The starting design is an antibody Fv modelled against a chemotaxis protein from Rothia. Its heavy chain (HC) and light chain (LC) are each numbered sequentially.

Target: MSNPVDSRQTVYGIPENIAYVHSEEFAKYSPTATYLANLANGELSVLQDSASIIWSIFEDPMSLQDAIDVLCEMYEQPIETMGPQIEGFIPELLSKGLLEAR

Starting design: VH: QVQLQQSGPRLVRPSQTLSLTCAISGDSIKRGLKEWSWIRQSPSRGLEWLGRTSYRGKWYDDYAVSVKSRITVNPDTSRNQFTLQLNSVTPEDTALYYCARILKRVRYKPGPFHYWGQGTLVTVSS VL: QSALTQPASVSGSPGQSITISCTGTSSDVGRLYSLSWYQQHPDKAPKVLLYEDGFRRSGVSSRFSGSKSGNTASLTISGLQAEDQADYHCSSLDDDDRVVFGGGTKLTVL

This is the structural model for those sequences.
Amino acid sequence: MSNPVDSRQTVYGIPENIAYVHSEEFAKYSPTATYLANLANGELSVLQDSASIIWSIFEDPMSLQDAIDVLCEMYEQPIETMGPQIEGFIPELLSKGLLEAR
Amino acid sequence: QVQLQQSGPRLVRPSQTLSLTCAISGDSIKRGLKEWSWIRQSPSRGLEWLGRTSYRGKWYDDYAVSVKSRITVNPDTSRNQFTLQLNSVTPEDTALYYCARILKRVRYKPGPFHYWGQGTLVTVSS
Amino acid sequence: QSALTQPASVSGSPGQSITISCTGTSSDVGRLYSLSWYQQHPDKAPKVLLYEDGFRRSGVSSRFSGSKSGNTASLTISGLQAEDQADYHCSSLDDDDRVVFGGGTKLTVL
């Protein structure tokens, strides 16, 4: 499996067929989550905790590198620690159709 | 390290335009998902957010309702700075003015104002 | 009047715990979205302590903690120390994603 460093310049966004609601919309103190529906095939998904936040950053489409930079600064984490974790999560989101390359 | 350095006049006459500049070092005004804000503080009003500018393919701005008719926040990418212009000032605009930066909000969870300028006390008086 | 209400002042003795409240006063800020707490010493810019409903900024003591119930949020400072004497501000967003600050609370350590 190749190093995904080149893919860090790829811009990702949320597919138009994904409907979603964040947990904050109906529960002030609930754990952080996003509830998603694929309107094309009816599949339902839930992203919890950090997965929810990472996915949410792409509501404004951006490159993976920019997303890593923003998230690392937001959570005050070293890029060498958090970057690979974020990068490793992208293939899962792509395979579930919850994220798309632009 | 990110630093915000403010400059501008400290005395402004009523009815004139208050103009302040915030110069950015250690960061780029256009790069990433940052929002660049002006905030003021007075004994009578406490901290008051005035407005922001941010870049997402083009420049967006948003202003507090209380000043929306009089305020402009302008980015200047060539100088890596942004300015506050507040028109038609009155003595009620006398305050300590700060520039500040946040990372763009994710959902309802804004990044905080991690970086603030040093503050500029602006007096509006004859 | 601020859309977020804080007590004007609070006092405590070293070693005690104190709590500062922040209450939304309108429907659009009564949910306290994106709540943050700032500490401000005299003649200094504010410094964030907590954000994202309780995430603590790196380098901030675990003596600082936050909670929310209904339309009221609380900042608790345990093991009060002299250097905690400062002004404290809460911040939230309104429904248009505009920033709102509370009126501020002066903490005195006696």
């Amino acid at each position: 499996m190749s190093n995904p460093v080149d893919s860090r310049q790829t811009v990702y966004g949320i597919p138009e067929n994904i409907a979603y609601v964040h947990s904050e919309e109906f529960a002030k103190y609930s754990p952080t989550a996003t509830y998603l529906a694929n309107l094309a095939n009816g599949e339902l998904s839930v992203l919890q905790d950090s997965a929810s936040i990472i996915w949410s950053i792409f509501e404004d489409p951006m490159s993976l590198q920019d997303a890593i930079d923003v998230l690392c600064e937001m959570y005050e984490q070293p890029i060498e620690t958090m970057g690979p974790q974020i990068e490793g999560f992208i293939p899962e989101l792509l395979s579930k159709g919850l994220l798309e390359a632009r | 390290q990110v630093q915000l350095q403010q400059s501008g006049p400290r005395l402004v006459r009523p009815s004139q335009t208050l103009s302040l500049t915030c110069a950015i070092s250690g960061d780029s005004i256009k790069r990433g998902l940052k929002e660049w804000s002006w905030i003021r503080q007075s004994p009578s009003r406490g901290l008051e957010w005035l407005g922001r500018t941010s870049y997402r393919g083009k420049w967006y701005d948003d202003y507090a309702v209380s000043v929306k008719s009089r305020i402009t926040v302008n980015p200047d990418t060539s100088r890596n700075q942004f300015t506050l212009q507040l028109n038609s000032v009155t003595p009620e605009d006398t305050a300590l003015y700060y520039c500040a930066r946040i990372l763009k909000r994710v959902r309802y969870k804004p990044g905080p104002f991690h970086y603030w300028g040093q503050g500029t006390l602006v007096t509006v008086s004859s | 009047q601020s859309a977020l209400t804080q007590p004007a002042s609070v006092s405590g003795s070293p070693g005690q715990s104190i709590t500062i409240s922040c209450t939304g006063t309108s429907s659009d800020v009564g949910r306290l979205y994106s709540l943050s707490w700032y500490q401000q010493h005299p003649d200094k810019a504010p410094k964030v302590l907590l954000y994202e409903d309780g995430f603590r900024r790196s380098g901030v003591s675990s003596r600082f903690s936050g909670s929310k119930s209904g339309n009221t949020a609380s900042l608790t400072i345990s093991g009060l120390q002299a250097e905690d004497q400062a002004d404290y501000h809460c911040s939230s967003l309104d429904d248009d994603d505009r920033v709102v600050f509370g009126g501020g609370t002066k903490l005195t350590v006696l």

All structures, and all judgments of whether binding rises, falls or holds, are computed rather than measured.

HC L33, L103 and V106 cover a hydrophobic patch formed by the target's helical residues I57, V70 and M74. Around it, basic side chains meet acids: HC R31 pairs with target D69, HC R101 with target E73, HC R107 and K109 with target E24, and LC R57 with target E76. HC R107 also hydrogen-bonds to target H22, T34 and S52.

Step 1. Before I order LC G30E with LC R57N, does the pair hurt binding?

Prediction: Yes, binding suffers, so the starting design stays. LC G30 has no stable contact, while LC R57 forms a salt bridge with target E76. The variant cannot be placed reliably, but both mutations make the binder more negative, plausibly a handicap against this acidic surface.

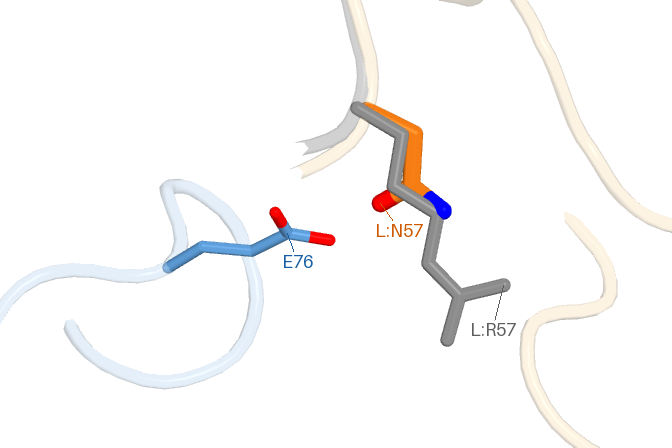
LC R57N beside target E76, with the old side chain gray, the new one orange and the target blue. The close-ups each come from a single predicted structure, whose polar contacts are dashed; the text goes by what most predictions agree on, which may be fewer bonds.

Step 2. Do HC H114R and LC Y51K leave binding intact?

Prediction: Yes, and they improve it, making this the best design so far. Both old residues only graze the target. Now HC R114 in CDR-H3 forms a salt bridge with target E73, and framework residue LC K51 forms one with target E76. Either charge pair, or both, could explain the gain.

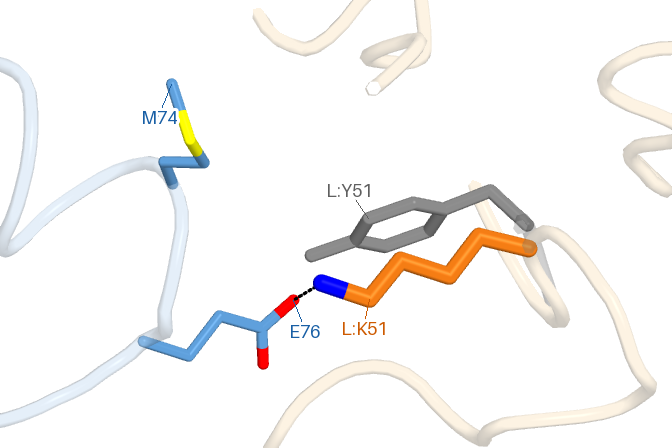
LC Y51K with target M74 and E76.

Step 3. Will the target be bound less tightly after HC G32L and HC V106P?

Prediction: No, about equally tightly, and neither is kept. HC L32 rests against target M62, which glycine hardly reaches. HC P106 keeps valine's contact with target I57 and adds M74, suggesting that another compact nonpolar residue can serve on this patch.

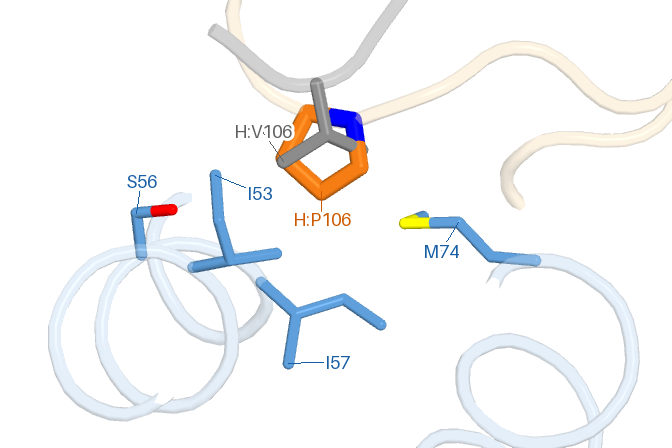
HC V106P with target I53, S56, I57 and M74.

Step 4. If the best design so far acquires HC R31K and LC R56G, which way does binding move?

Prediction: Probably nowhere, and the pair is dropped. HC K31 keeps arginine's salt bridge to target D66 but not to D69. LC G56 gains a backbone hydrogen bond to target E76, which trades its bridges with LC K51 and R57 for one with HC R114. Gains and losses may cancel.

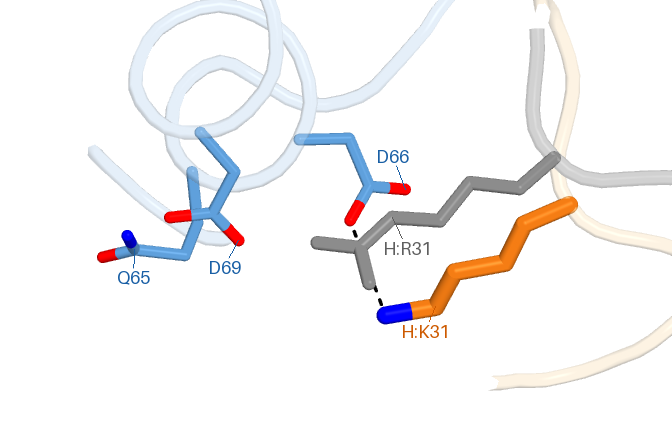
HC R31K with target Q65, D66 and D69.

Step 5. Before HC R31H and LC Y33V go on the order sheet, do they hurt binding?

Prediction: No, they are essentially neutral, and are not kept. HC H31 gives up the bridges to target D66 and D69 and lies against M62. LC V33 loses most of tyrosine's contact with target K28 and Y29. These contacts appear dispensable.

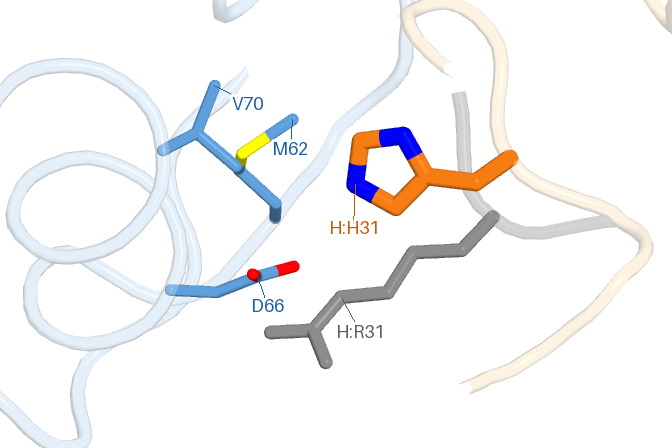
HC R31H with target M62, D66 and V70.

Step 6. Is binding preserved with HC L33I and HC K34D?

Prediction: No, it is severely impaired, and both are discarded. Beforehand, HC L33 sits on target I57 and V70, and HC K34 brushes target V70 and E73. No dependable pose emerges afterward. Aspartate may repel target E73, or isoleucine's branch near the backbone may fit poorly.

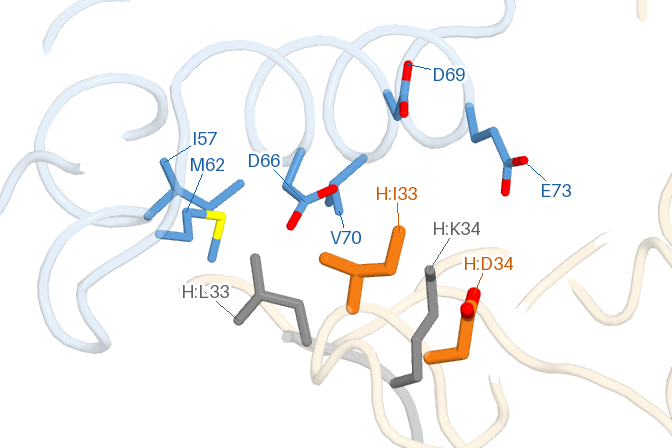
HC L33I and K34D with target I57, V70, E73 and nearby residues.

Step 7. Will the grip on the target loosen after HC L33M and HC R105Y?

Prediction: No, it stays about the same, and neither is kept. HC M33 holds target V70 but loses I57, while HC Y105 reaches target M74 where arginine has no regular partner. Elsewhere, LC D97 gains a bridge to target K28 and HC R31 loses its bridge to target D69, perhaps an even exchange.

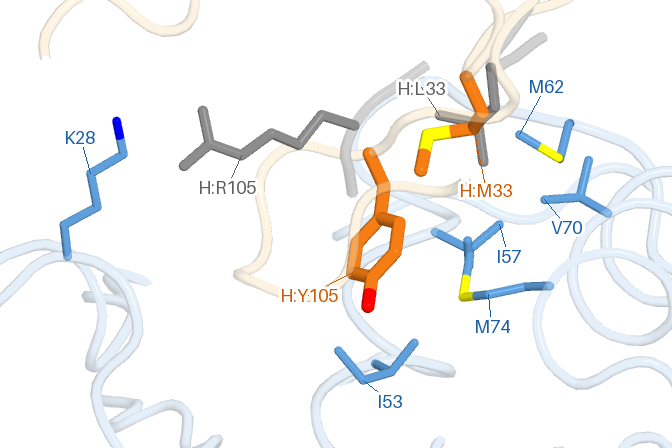
HC L33M and R105Y with target I57, V70, M74 and nearby residues.

Step 8. Suppose the best design so far takes on HC K34M and HC R107N: where does binding go?

Prediction: Downward, most likely, so both are dropped. Asparagine is uncharged and probably too short to reproduce HC R107's links to target H22, E24, T34 and S52. HC K34M removes another positive charge, near target E73. The new pose is uncertain, and either mutation could be responsible.

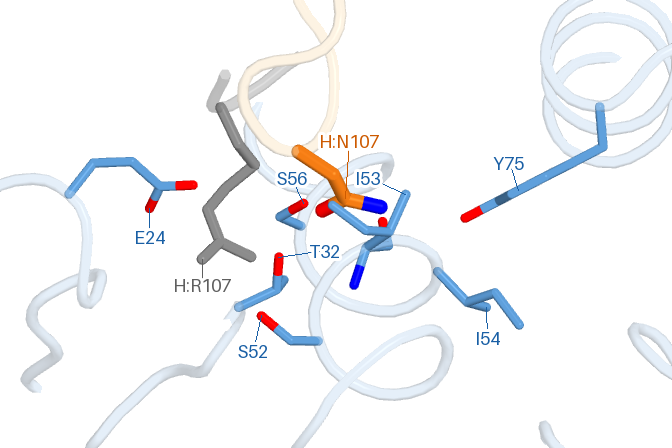
HC R107N with target E24, T32, S52 and nearby residues.

Step 9. Before I order HC R31H with LC S58H, is there a cost to binding?

Prediction: No, essentially none, though the pair is not kept. HC H31 replaces arginine's salt bridges with a hydrogen bond to target D66. LC H58 leans on target E76 and retains serine's hydrogen bond to it, which runs through the backbone and so needs no particular side chain.

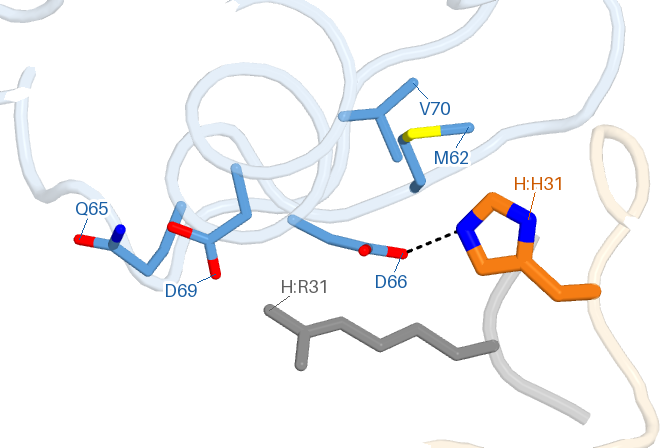
HC R31H with target M62, Q65, D66, D69 and V70.

Step 10. Do HC L103N and HC Y108A leave binding intact?

Prediction: No, they impair it, and are discarded. HC L103 lies against target E73 and M74, and HC Y108 against target E24. The variant's placement is unresolved, but a polar amide suits methionine poorly, and alanine lacks the broad surface of tyrosine's ring.

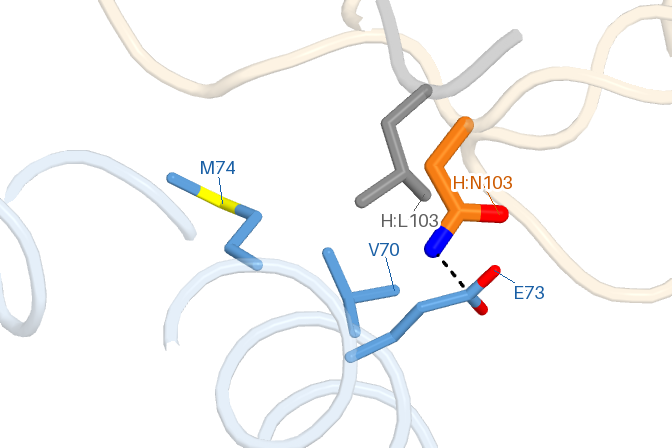
HC L103N with target V70, E73 and M74.

Step 11. Will the target be held less tightly after HC R107P and LC L32Y?

Prediction: No, about as tightly, and neither is kept. HC P107 loses arginine's hydrogen bonds and salt bridge, yet nestles against target H22 and E24. LC position 32 has no lasting contact either way. Arginine's polar network thus seems replaceable, so its loss alone may not explain step 8.

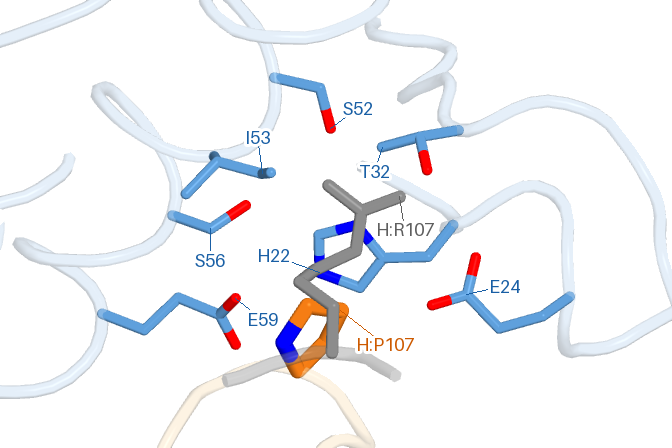
HC R107P with target H22, E24, S52 and nearby residues.

Step 12. With HC G57W and HC R101N added to the best design so far, which way would binding move?

Prediction: Most likely sharply downward, so both are dropped. HC R101N removes the charge that pairs with target E73, while HC G57W puts a bulky ring where glycine skims target D60. Without a trustworthy pose, lost attraction and crowding both remain possible.

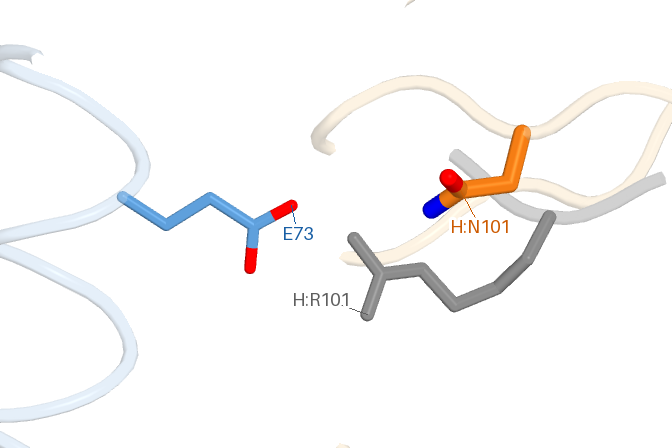
HC R101N with target E73.

Step 13. Before HC P110R and LC F55R join the order sheet, do they hurt binding?

Prediction: No, they help greatly, and this becomes the best design so far. Neither old residue has a stable contact, nor does LC R55, and HC R110 only brushes target M74. However, HC Y108 shifts from target E24 to P31 and I53, and HC K109 meets target Y75. Replacing proline may let CDR-H3 settle differently, and added positive charge may help at a distance.

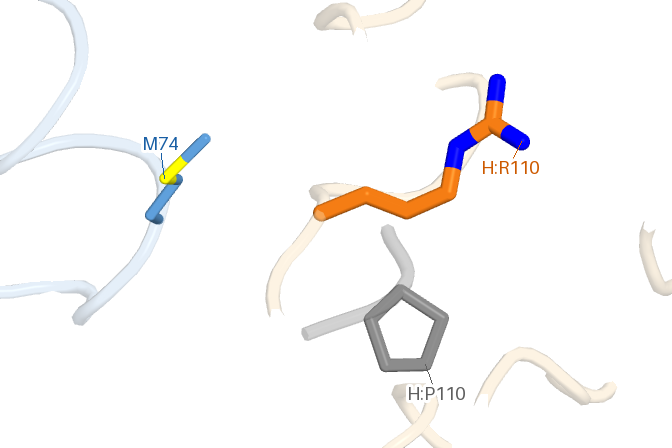
HC P110R with target M74.

Step 14. Does binding hold up under HC R110L and HC R114N?

Prediction: No, it falls steeply, and both arginines stay. In the best design so far they touch target M74 and E73 only lightly. HC L110 loses contact, although HC N114 hydrogen-bonds to target E73. HC Y108 also slips from target P31 back to E24. Lost charge and loop rearrangement may outweigh the new bond.

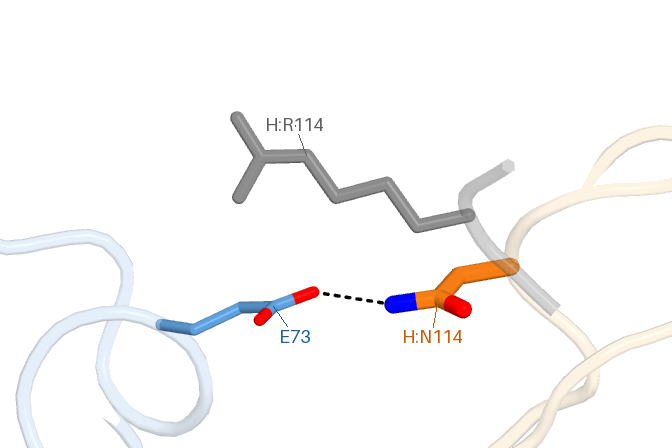
HC R114N with target E73.

Step 15. Will the target be bound less tightly after HC R31Y and HC L103V?

Prediction: Yes, far less tightly, and neither is kept. HC Y31 hydrogen-bonds to target D66 but forfeits the salt bridges, and the shorter HC V103 keeps target E73 and M74 while losing V70. HC R107 loses contacts too. Earlier tolerance at HC position 31 casts suspicion on valine, though tyrosine's bulk cannot be excluded.

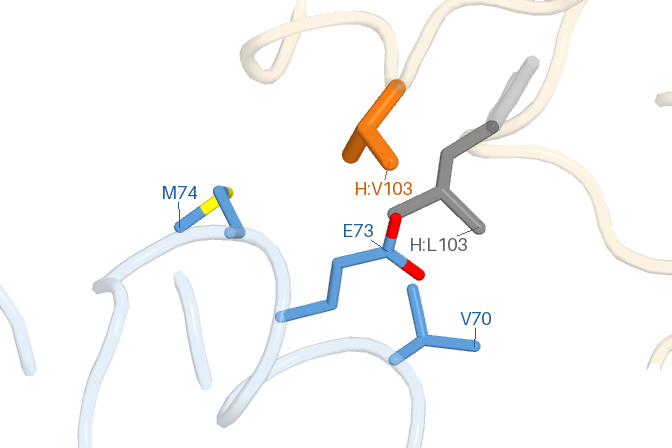
HC L103V with target V70, E73 and M74.

Step 16. If the best design so far acquires HC I102S and LC L35I, where does binding move?

Prediction: Upward, most likely, and both are kept. Neither position contacts the target consistently, before or after. LC K51 gains a hydrogen bond to the backbone of target M74, suggesting an indirect adjustment, but the mutated residues' own contacts do not explain the gain.

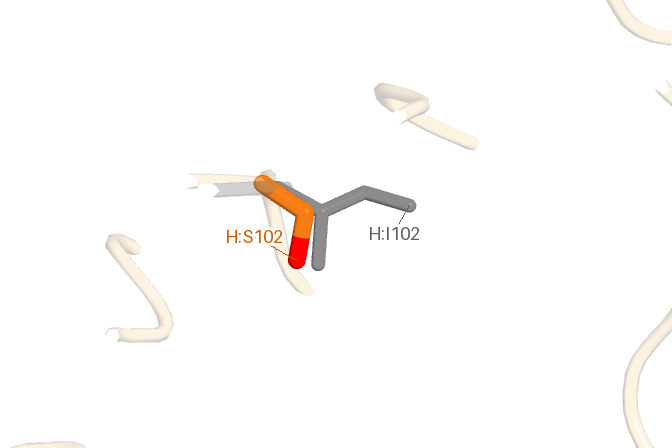
HC I102S, with no target residue close enough to draw.

The best design overall comes from step 16 and is predicted to bind far better than the start. It carries HC I102S, P110R and H114R with LC L35I, Y51K and F55R.

Final design: VH: QVQLQQSGPRLVRPSQTLSLTCAISGDSIKRGLKEWSWIRQSPSRGLEWLGRTSYRGKWYDDYAVSVKSRITVNPDTSRNQFTLQLNSVTPEDTALYYCARSLKRVRYKRGPFRYWGQGTLVTVSS VL: QSALTQPASVSGSPGQSITISCTGTSSDVGRLYSISWYQQHPDKAPKVLLKEDGRRRSGVSSRFSGSKSGNTASLTISGLQAEDQADYHCSSLDDDDRVVFGGGTKLTVL

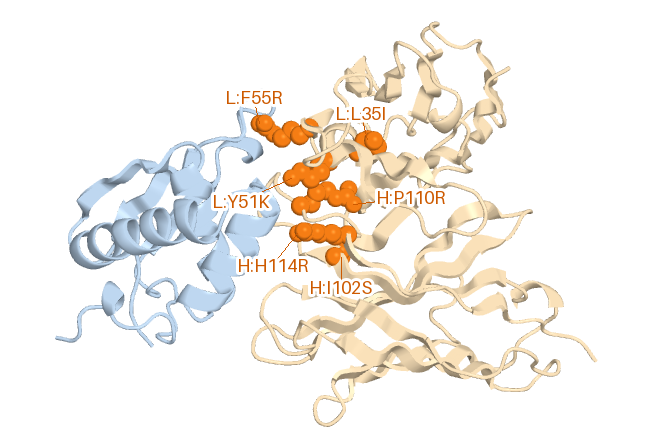
The final complex, with the target pale blue, the binder pale orange and side chains that differ from the start as orange spheres.

The predictions favor a hydrophobic center ringed by positive charge. At the center, HC L33, L103 and V106 cover target I57, V70 and M74, while the HC Y108 ring lies on target P31, T32 and I53. Leucine is preferred at HC 103, whereas HC 33 tolerates methionine and HC 106 proline.

Around that center, long basic side chains suit the target's acids: HC R101 and R114 face target E73, LC K51 faces target E76, and HC R56 and K104 face target D60. HC R31 and R107 also form salt bridges, but the former tolerates lysine or histidine and the latter proline. Arginines at HC 110 and LC 55 are favored together despite little direct contact.

The predictions disfavor adding acids, shortening HC L103, and removing positive charge near target E73, as at HC 34, 101 and 114. Because the mutations come in pairs, these are inferences from the whole series rather than isolated effects.